# Antibody substitutions against a Big-1 domain protein

The target is a Big-1 domain-containing protein from Pseudomonadota, possibly a single domain of it. The binder is an antibody Fv, numbered sequentially along each chain.

Target sequence: MSYVSPENSKILYGSKPQVLADGTHAAVIKIRLRDHWNRPVSGRQTEIIADVPTAQITQPGPTDNEGLALAYVRSTVPGPVNVTARVLPIGQVIA

Starting design: VH: DVKLQESGGGLVQPGGSLKLSCAASGFTFSSYDMSWVRQTPEKRLEWVAYIHYSGAFTYYPDTVKGRFTISRDNAKNTLYLQMNSLKEDTAMYYCARHGRSLGETIGMDVWGAGTTVTVSS VL: DIQMTQSPSSLSASLGGKVTITCKASQDVYKYVAWYQHKPGKGPRLLIHYASKLQPGIPSRFSGSGSGRDYSFSISNLEPEDIATYYCLQNNELLTFGGGTKLEIK

Predicted structure:
């Protein structure tokens, strides 16, 4: 059983998040989970949490064999949206 | 006032079953992850089940996996623990709410007073 | 599973004094450690999360610190209501409690 390392895991993408406030276009969020030995952690569920309640989030599936998962965020309200990821069940936070 | 109230404890024979309930009030139950934690006669605390606020994800330690089932009814503000094939499970059982804060892992910030389960022949 | 080794198992101290309790994890838990107070007849009470962050409403005489595998919890200026059993919890991967420390005031 591989344990997730919050220090070796991160939100990959570069989209800090330029979300158009049209409710239709989504910013893509890519999550990478790694263990203490920097190996991919597959099959793990995360949850994306936005700092504004108006953000509409399409949650990712479990991480793939490379430790990767995709999520999407949309908004109908102008302004910055910041997201974090937590690893289920307990909620180790990945920035 | 935020409150959790467990019920359904009692005396049960080995191999038997019991279902615990936890009534929540004073907060938006459907927004919070929940757990069951037990205190053994040796005074050790042991986590036994976790459920996501949506009900979609559950997790268990190996000691109870396959025997215990956590569930929730968000319309009734109630958490459940179905316990089957009871054996070395005598304990005080607590329901607990996981705290929720953006970017933080709070831990279990609200607990009930517990309900006692005794497994004896 | 991650083990939490809590020391000491019991403590006796004087009013107004200071005590320190430690927990050592079997592996790095990245500061995902909480500290609980437990009194008979009540549910546990969360005091500290993320190693050192004091919960709202908890007096500042409670404190926590640590990183990696090594975590400490202290109570200063001991008061009679501090008589309780104290537990660490790691919540990095699943949930594992330490064995507890029973505190008595002499």
């Amino acid at each position: 059983m591989s344990y997730v390392s919050p220090e070796n895991s991160k939100i990959l993408y570069g989209s800090k998040p330029q979300v158009l406030a049209d409710g239709t276009h989504a910013a893509v969020i890519k999550i990478r989970l790694r263990d203490h030995w920097n190996r991919p952690v597959s099959g793990r569920q995360t949850e994306i949490i936005a700092d504004v309640p108006t953000a509409q989030i399409t949650q990712p599936g479990p991480t793939d064999n490379e430790g990767l998962a995709l999520a999407y965020v949309r908004s109908t309200v102008p302004g910055p949206v910041n997201v974090t990821a937590r690893v289920l069940p307990i909620g180790q936070v990945i920035a | 006032d935020v409150k959790l109230q467990e019920s359904g404890g009692g005396l049960v024979q080995p191999g038997g079953s019991l279902k615990l309930s936890c009534a929540a009030s004073g907060f938006t139950f459907s927004s919070y992850d929940m757990s069951w934690v037990r205190q053994t006669p040796e005074k050790r605390l042991e986590w036994v089940a976790y459920i996501h606020y949506s009900g979609a994800f559950t997790y268990y330690p190996d000691t109870v996996k396959g025997r215990f089932t956590i569930s929730r009814d968000n319309a009734k503000n109630t958490l459940y623990l179905q316990m089957n094939s009871l054996k070395e499970d005598t304990a005080m059982y607590y329901c607990a709410r996981h705290g929720r804060s953006l970017g933080e892992t709070i831990g279990m910030d609200v607990w009930g007073a517990g309900t006692t389960v005794t497994v004896s022949s | 599973d991650i083990q939490m080794t809590q020391s000491p198992s019991s403590l006796s101290a004087s009013l107004g004094g200071k005590v320190t309790i430690t927990c050592k994890a079997s592996q790095d838990v990245y500061k995902y450690v909480a500290w609980y107070q437990h009194k008979p007849g009540k549910g546990p009470r969360l005091l500290i999360h993320y190693a050192s962050k004091l919960q709202p409403g908890i007096p500042s005489r409670f404190s926590g610190s640590g990183s990696g595998r090594d975590y400490s919890f202290s109570i200063s200026n001991l008061e009679p209501e501090d008589i309780a059993t104290y537990y660490c919890l790691q919540n990095n991967e699943l949930l594992t409690f330490g064995g507890g420390t029973k505190l008595e005031i002499k």

The site spans the target's N-terminus (M1 to E7), a stretch from R44 to D51, and the strands and loop from N82 to V93.

All structures and outcomes here are computed, not measured. Each variant is compared with the reference, the best design so far.

## Heavy-chain E to R at position 104; light-chain E to D at position 93

Heavy-chain E104 grazes target V93. Light-chain E93 packs on target Y3, hydrogen-bonds to V4's backbone and forms a salt bridge with R44. What do these substitutions do?

Result: Predicted affinity is about unchanged, so the reference stays. Heavy-chain R104 remains peripheral. The shorter light-chain D93 loses the V4 bond but keeps the packing and salt bridge, which may suffice.

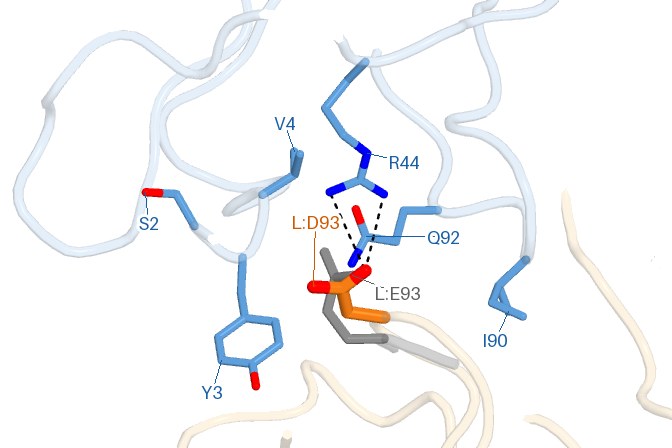
Light-chain E to D at position 93 near target Y3, V4 and R44, with the old side chain gray, the new orange and the target blue. Throughout, dashed lines are the polar contacts of just the one model drawn; a bond that most other predictions lack is treated as absent in the text.

## Heavy-chain Y to F at position 50; light-chain L to F at position 94

Both original residues pack on target P89, and heavy-chain Y50 also hydrogen-bonds to its backbone. How do phenylalanines compare?

Result: Little change in affinity is expected. Heavy-chain F50 packs on target P89 and I90, and light-chain F94 on M1 and P89. The lost hydrogen bond seems dispensable, or is offset by packing.

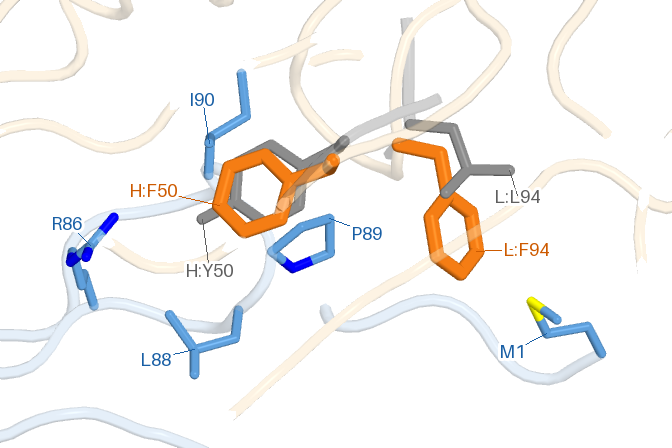
Heavy-chain Y to F at position 50 and light-chain L to F at position 94, near target M1, P89 and I90.

## Heavy-chain L to F at position 102

Heavy-chain L102 rests on target I49 and D51. What happens with a ring here?

Result: The substitution is expected to enhance affinity, and this variant becomes the reference. Phenylalanine keeps those contacts and adds target A50, N82, V83 and T84. Its broad face probably covers neighboring strands more fully than leucine can.

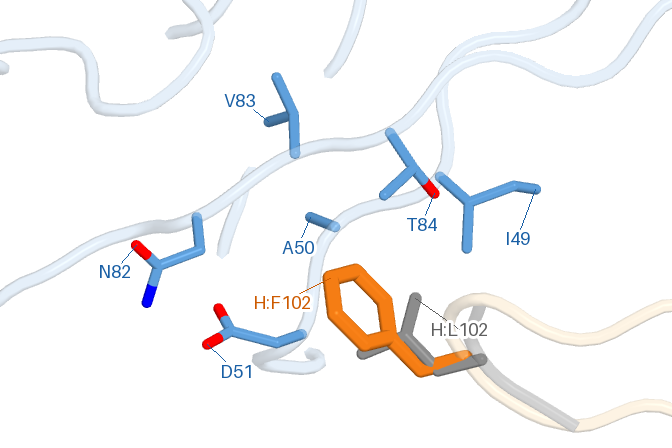
Heavy-chain L to F at position 102, near target I49, D51 and T84.

## Heavy-chain Y to K at position 50 and T to I at position 105

Heavy-chain Y50 packs on target P89 and I90 and bonds to P89's backbone, while heavy-chain T105 bonds to target G91's backbone. How does this pair fare?

Result: Together they are expected to reduce affinity. Lysine keeps the P89 bond but loses the packing and brings positive charge near target R86. Isoleucine trades its predecessor's hydrogen bond for packing on target G91 and V93. Either could be responsible.

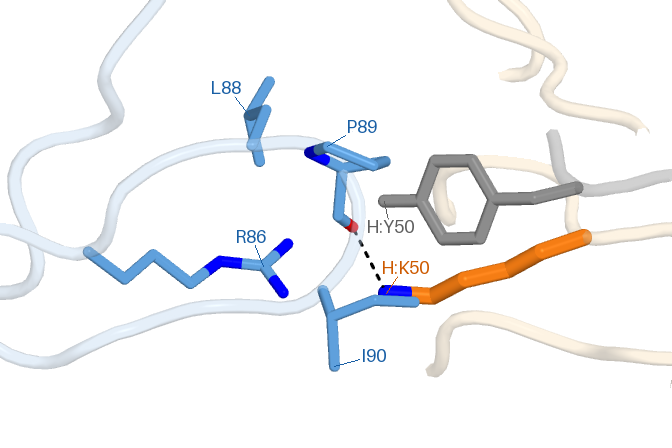
Heavy-chain Y to K at position 50, near target R86 and P89.

## Heavy-chain Y to W at position 50, F to R at position 57 and Y to F at position 59

Heavy-chain Y50 contacts target P89 and I90, F57 lies on target Q45 and L88, and Y59 on target L88 and P89. What if all three change?

Result: Affinity is expected to hold about level. Tryptophan and arginine preserve the packing, though the P89 hydrogen bond goes, and heavy-chain F59 retains only target P89. Bulky side chains seem able to substitute here.

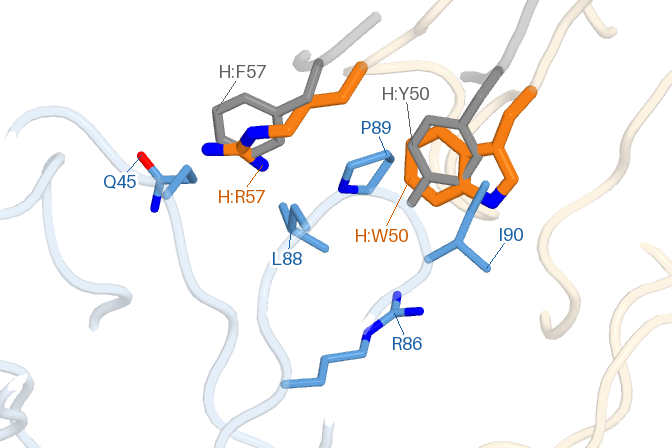
Heavy-chain Y to W at position 50 and F to R at position 57, near target Q45, L88 and P89.

## Heavy-chain S to N at position 54 and F to S at position 102; light-chain E to D at position 93

Heavy-chain S54 has no steady contact, heavy-chain F102 covers the target's I49 and T84 strands, and light-chain E93 meets target Y3, V4 and R44. What follows?

Result: This variant is expected to reduce affinity sharply. No reliable pose emerges, so contacts cannot explain it. Losing the ring is the main suspect, since light-chain D93 was tolerated earlier.

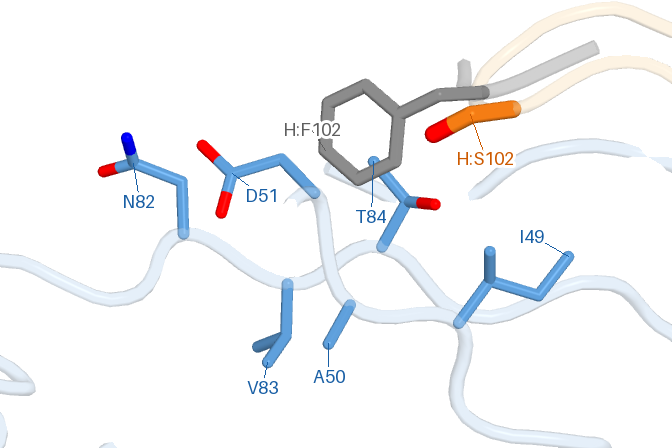
Heavy-chain F to S at position 102, near target I49 and T84.

## Heavy-chain Y to S at position 53

Heavy-chain Y53 packs on and hydrogen-bonds to target E47. What does serine do?

Result: No real shift in affinity is expected. Serine makes no lasting contact, suggesting that the tyrosine contributes little.

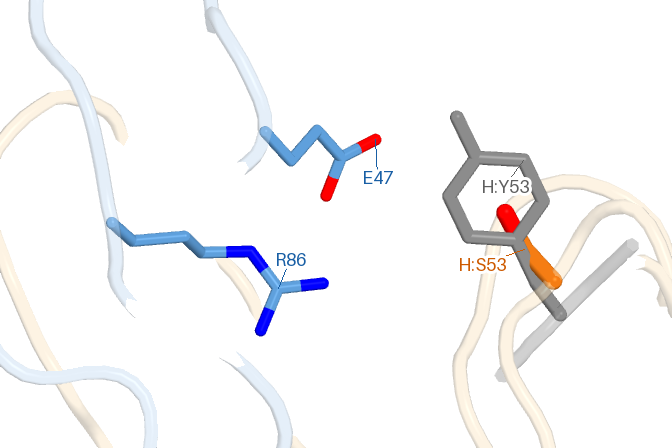
Heavy-chain Y to S at position 53, near target E47 and R86.

## Light-chain Y to R at position 30, Y to G at position 32 and E to L at position 93

Light-chain Y30 lies along target S5 to E7. Light-chain Y32 packs on target Q92 and bonds to V93's backbone, and light-chain E93 meets target Y3, V4 and R44. How does this set compare?

Result: It is expected to reduce affinity greatly. Arginine gains a salt bridge with target E7, but glycine loses contact and leucine keeps only target Y3. The losses apparently outweigh the new charge pair.

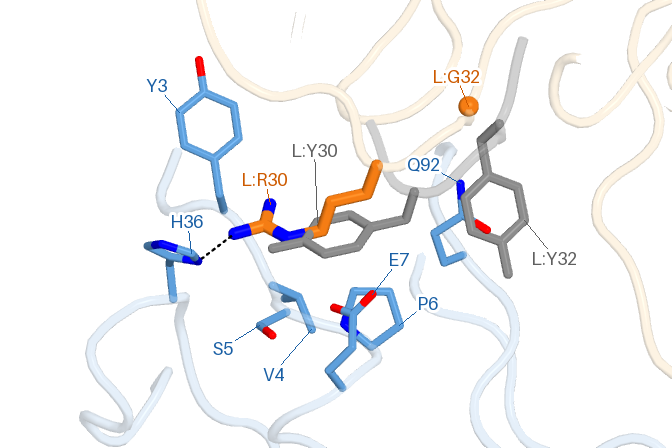
Light-chain Y to R at position 30 and Y to G at position 32, near target P6, E7 and Q92.

## Heavy-chain Y to V at position 59; light-chain N to R at position 91 and L to K at position 95

Heavy-chain Y59 packs on target L88 and P89. Light-chain N91 brushes target I90 and G91, and light-chain L95 packs on I90. What is the effect?

Result: A large drop in affinity is expected. Valine retains only target P89, while arginine and lysine scarcely reach I90. Placing charges beside this nonpolar loop while thinning its packing is probably unfavorable.

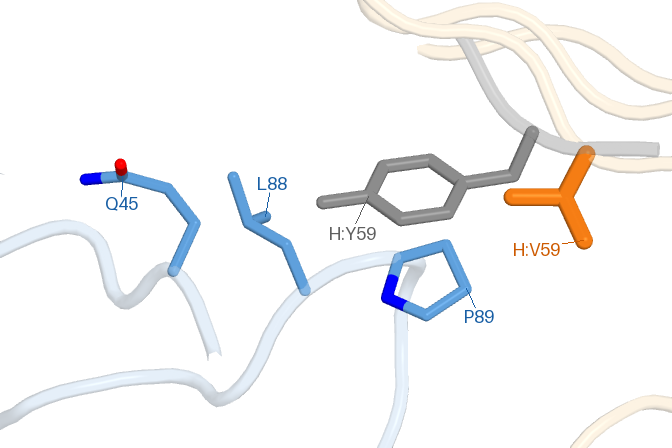
Heavy-chain Y to V at position 59, near target L88 and P89.

## Heavy-chain F to Y at position 57 and F to N at position 102

Heavy-chain F57 sits on target Q45 and L88, and heavy-chain F102 spans the target's I49 and T84 strands. How do more polar residues fare?

Result: The pair is expected to reduce affinity. Tyrosine keeps the old contacts, whereas asparagine makes no steady ones, pointing to position 102 as the likelier cause.

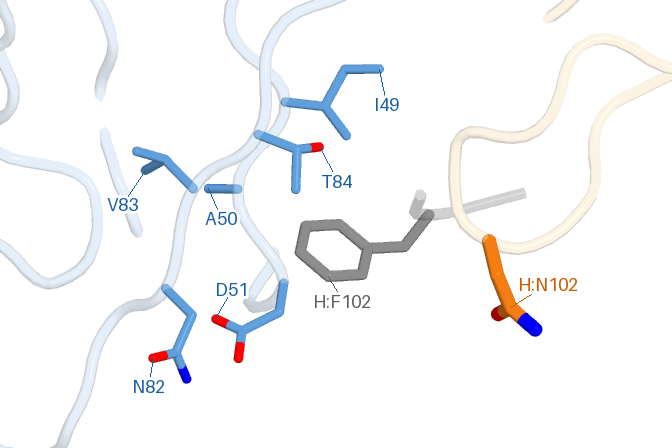
Heavy-chain F to N at position 102, near target I49 and T84.

## Heavy-chain G to P at position 107; light-chain Q to I at position 27

Heavy-chain G107 has no steady target contact, and light-chain Q27 packs on target Y3. What do proline and isoleucine bring?

Result: They are expected to enhance affinity, and both enter the reference. Isoleucine stays on target Y3, proline grazes I90, and light-chain N91 gains a hydrogen bond to I90's backbone. A stiffer loop or more hydrophobic packing could explain the gain, but the two are not separated.

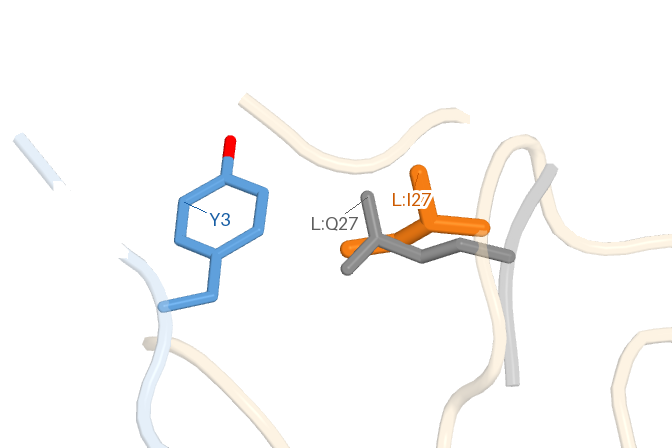
Light-chain Q to I at position 27, near target Y3.

## Heavy-chain G to K at position 103; light-chain N to R at position 92 and E to Y at position 93

Heavy-chain G103 skims target T84 and V93. Light-chain N92 packs on and bonds to target Q92, while light-chain E93 meets target Y3, V4 and R44. What happens when they change together?

Result: This combination is expected to enhance affinity and becomes the reference. Arginine holds target Q92 and bonds to V4's backbone, tyrosine packs on target Y3, R44 and V87, and lysine stays peripheral. The backbone of heavy-chain S101 and F102 gains bonds to target R86, and F102's also to T84. These gains apparently outweigh the lost salt bridges to target R44 and R86, though no single substitution can be credited.

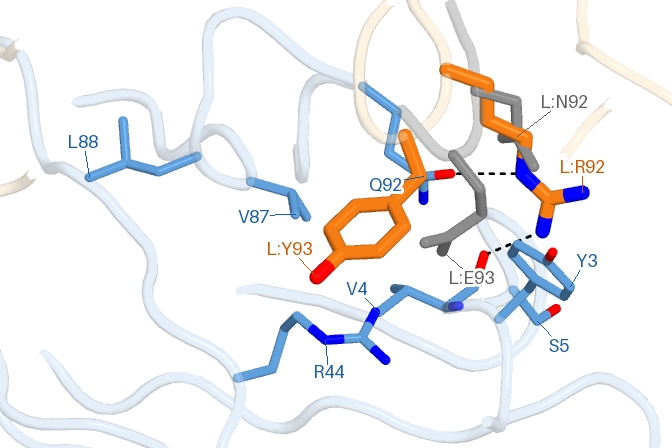
Light-chain N to R at position 92 and E to Y at position 93, near target Y3, V4, R44 and Q92.

## Heavy-chain Y to F at position 53 and S to G at position 101; light-chain Y to D at position 32

Heavy-chain Y53 now only brushes target E47, and heavy-chain S101's backbone bonds to target R86. Light-chain Y32 holds target Q92 and V93. How does this variant do?

Result: It is expected to reduce affinity substantially. Phenylalanine packs on target E47, but glycine loses the R86 bond and aspartate loses contact. Either loss may contribute.

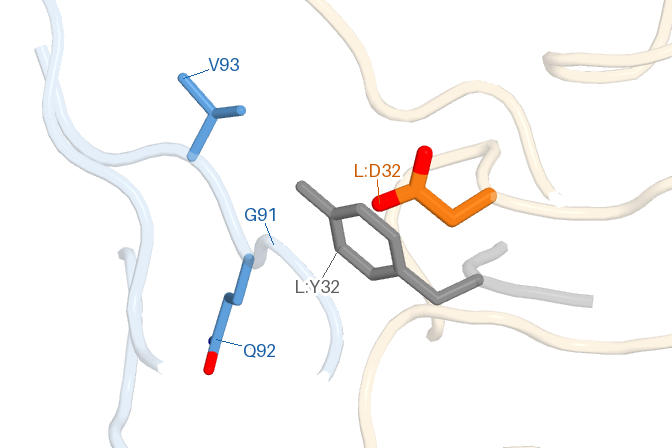
Light-chain Y to D at position 32, near target Q92 and V93.

## Heavy-chain Y to R at position 50

Heavy-chain Y50 packs on target P89. How does arginine compare?

Result: This substitution alone is expected to reduce affinity steeply. Arginine packs on and bonds to target P89, but heavy-chain H52 and Y59 lose packing on target E47 and L88, respectively. Given the lysine variant and the tolerated aromatics, positive charge probably suits this spot poorly.

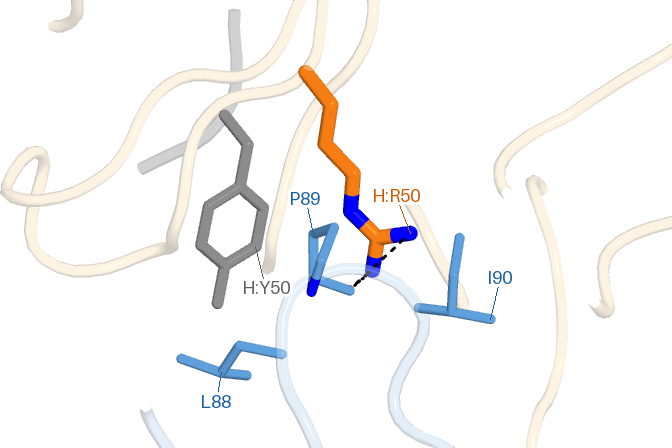
Heavy-chain Y to R at position 50, near target L88, P89 and I90.

## Heavy-chain F to G at position 102; light-chain R to Y at position 92

Heavy-chain F102 covers the target's strands and bonds through its backbone to T84 and R86. Light-chain R92 bonds to target V4 and Q92. What does this pair do?

Result: Affinity is expected to fall far below the reference. Glycine makes no steady contact. Tyrosine packs on target Y3, V4 and Q92 and keeps the V4 bond, but drops those to Q92. The missing ring at 102 likely matters, though it is not isolated.

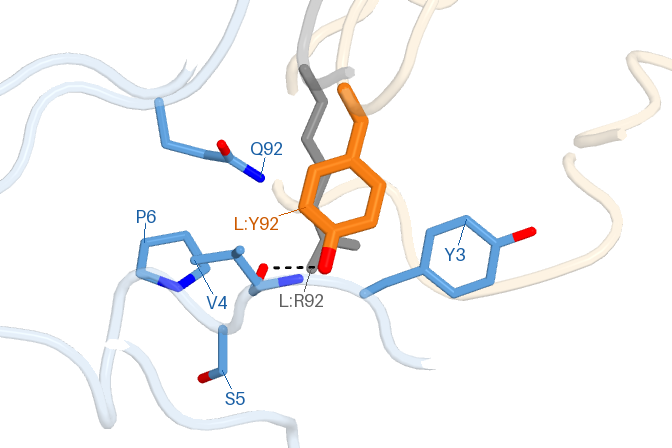
Light-chain R to Y at position 92, near target Y3, V4 and Q92.

## Light-chain Y to F at position 32, R to K at position 92 and L to I at position 95

Light-chain Y32 holds target Q92 and V93, light-chain R92 links target V4 and Q92, and light-chain L95 packs on target I90. How do close chemical relatives fare?

Result: They are expected to reduce affinity strongly. The pose shifts and phenylalanine loses contact. Lysine gives up target V4 for P6 and a salt bridge with E7, while isoleucine stays on I90. The tyrosine hydroxyl and arginine's hydrogen bonds may both help position the binder.

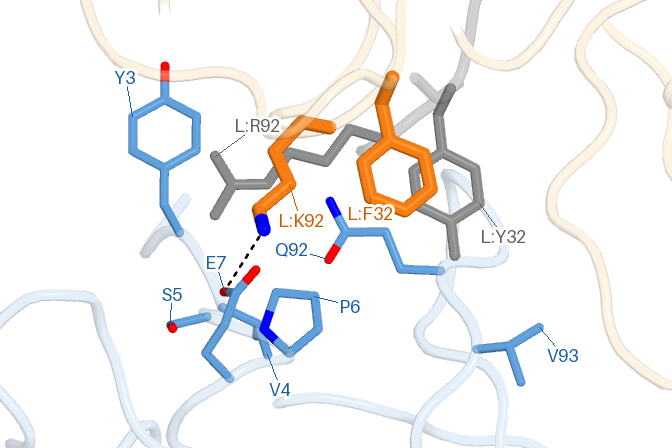
Light-chain Y to F at position 32 and R to K at position 92, near target V4, E7, Q92 and V93.

## Heavy-chain F to S at position 102 and E to D at position 104; light-chain R to T at position 92

Heavy-chain F102 spans the target's strands, heavy-chain E104 grazes target R86 and V93, and light-chain R92 links target V4 and Q92. What comes of smaller side chains?

Result: A major loss of affinity is expected. Serine keeps only a backbone bond to target T84, aspartate remains peripheral, and threonine holds target Q92 but misses V4. Lost packing and reach are plausible causes.

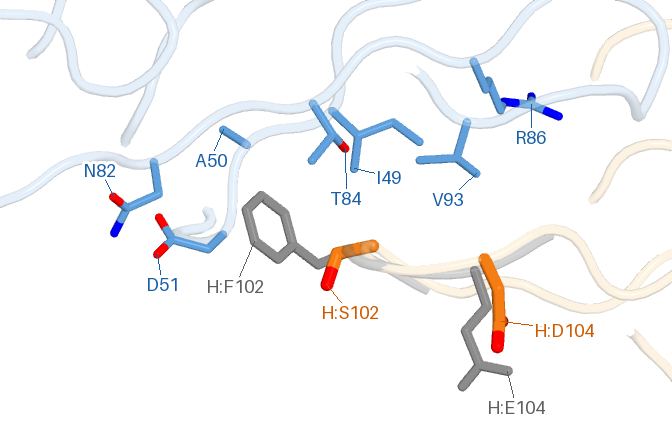
Heavy-chain F to S at position 102 and E to D at position 104, near target I49, T84 and V93.

## Light-chain Y to N at position 32

Light-chain Y32 packs on target Q92 and bonds to V93's backbone. What does asparagine do?

Result: By itself it is expected to reduce affinity greatly. Contact disappears and the pose shifts. Glycine, aspartate and phenylalanine also lost contact here, suggesting that both ring and hydroxyl are needed.

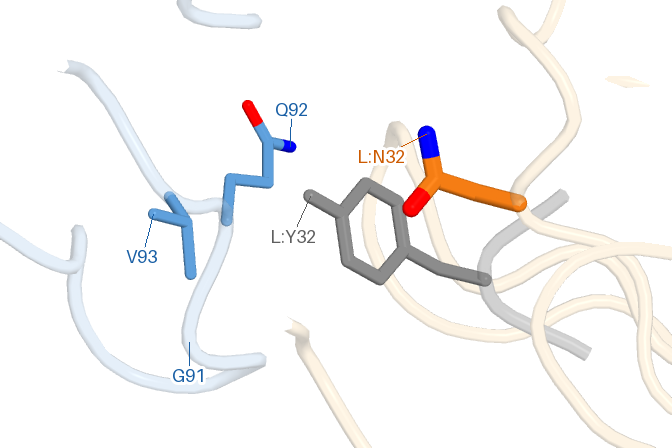
Light-chain Y to N at position 32, near target Q92 and V93.

## What the predictions favor

The best design carries heavy-chain F102, K103 and P107 with light-chain I27, R92 and Y93. Its modelled interface is confident, and its predicted affinity is far above the starting design's.

Final design: VH: DVKLQESGGGLVQPGGSLKLSCAASGFTFSSYDMSWVRQTPEKRLEWVAYIHYSGAFTYYPDTVKGRFTISRDNAKNTLYLQMNSLKEDTAMYYCARHGRSFKETIPMDVWGAGTTVTVSS VL: DIQMTQSPSSLSASLGGKVTITCKASIDVYKYVAWYQHKPGKGPRLLIHYASKLQPGIPSRFSGSGSGRDYSFSISNLEPEDIATYYCLQNRYLLTFGGGTKLEIK

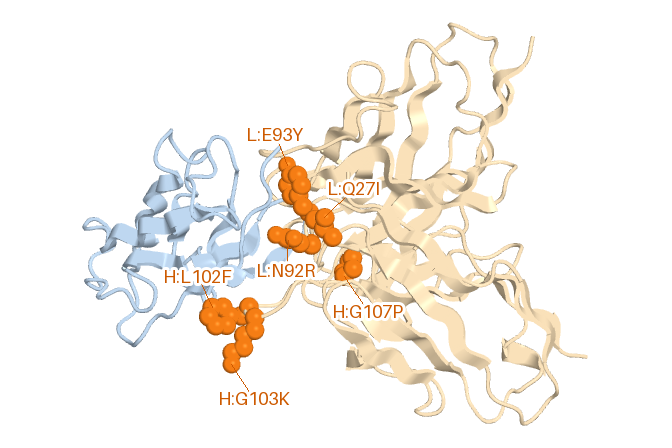
The final complex, with the target pale blue, the binder pale orange and side chains that differ from the start as orange spheres.

The predictions most clearly favor phenylalanine at heavy-chain 102, across the target's I49 and T84 strands, and tyrosine at light-chain 32, against target Q92 and V93. The target's L88 to I90 loop suits an uncharged aromatic at heavy-chain 50 and, less certainly, an aromatic at heavy-chain 59 and nonpolar residues at light-chain 94 and 95.

With support only from combined substitutions, they also favor light-chain R92 linking target V4 and Q92, light-chain I27 and Y93 on target Y3, and heavy-chain P107. Heavy-chain 53, 57 and 104 appear more permissive.

They argue against small or polar residues at heavy-chain 102, replacing light-chain Y32, and positive charge at heavy-chain 50. New salt bridges to target E7 do not rescue variants that lose aromatic contacts elsewhere.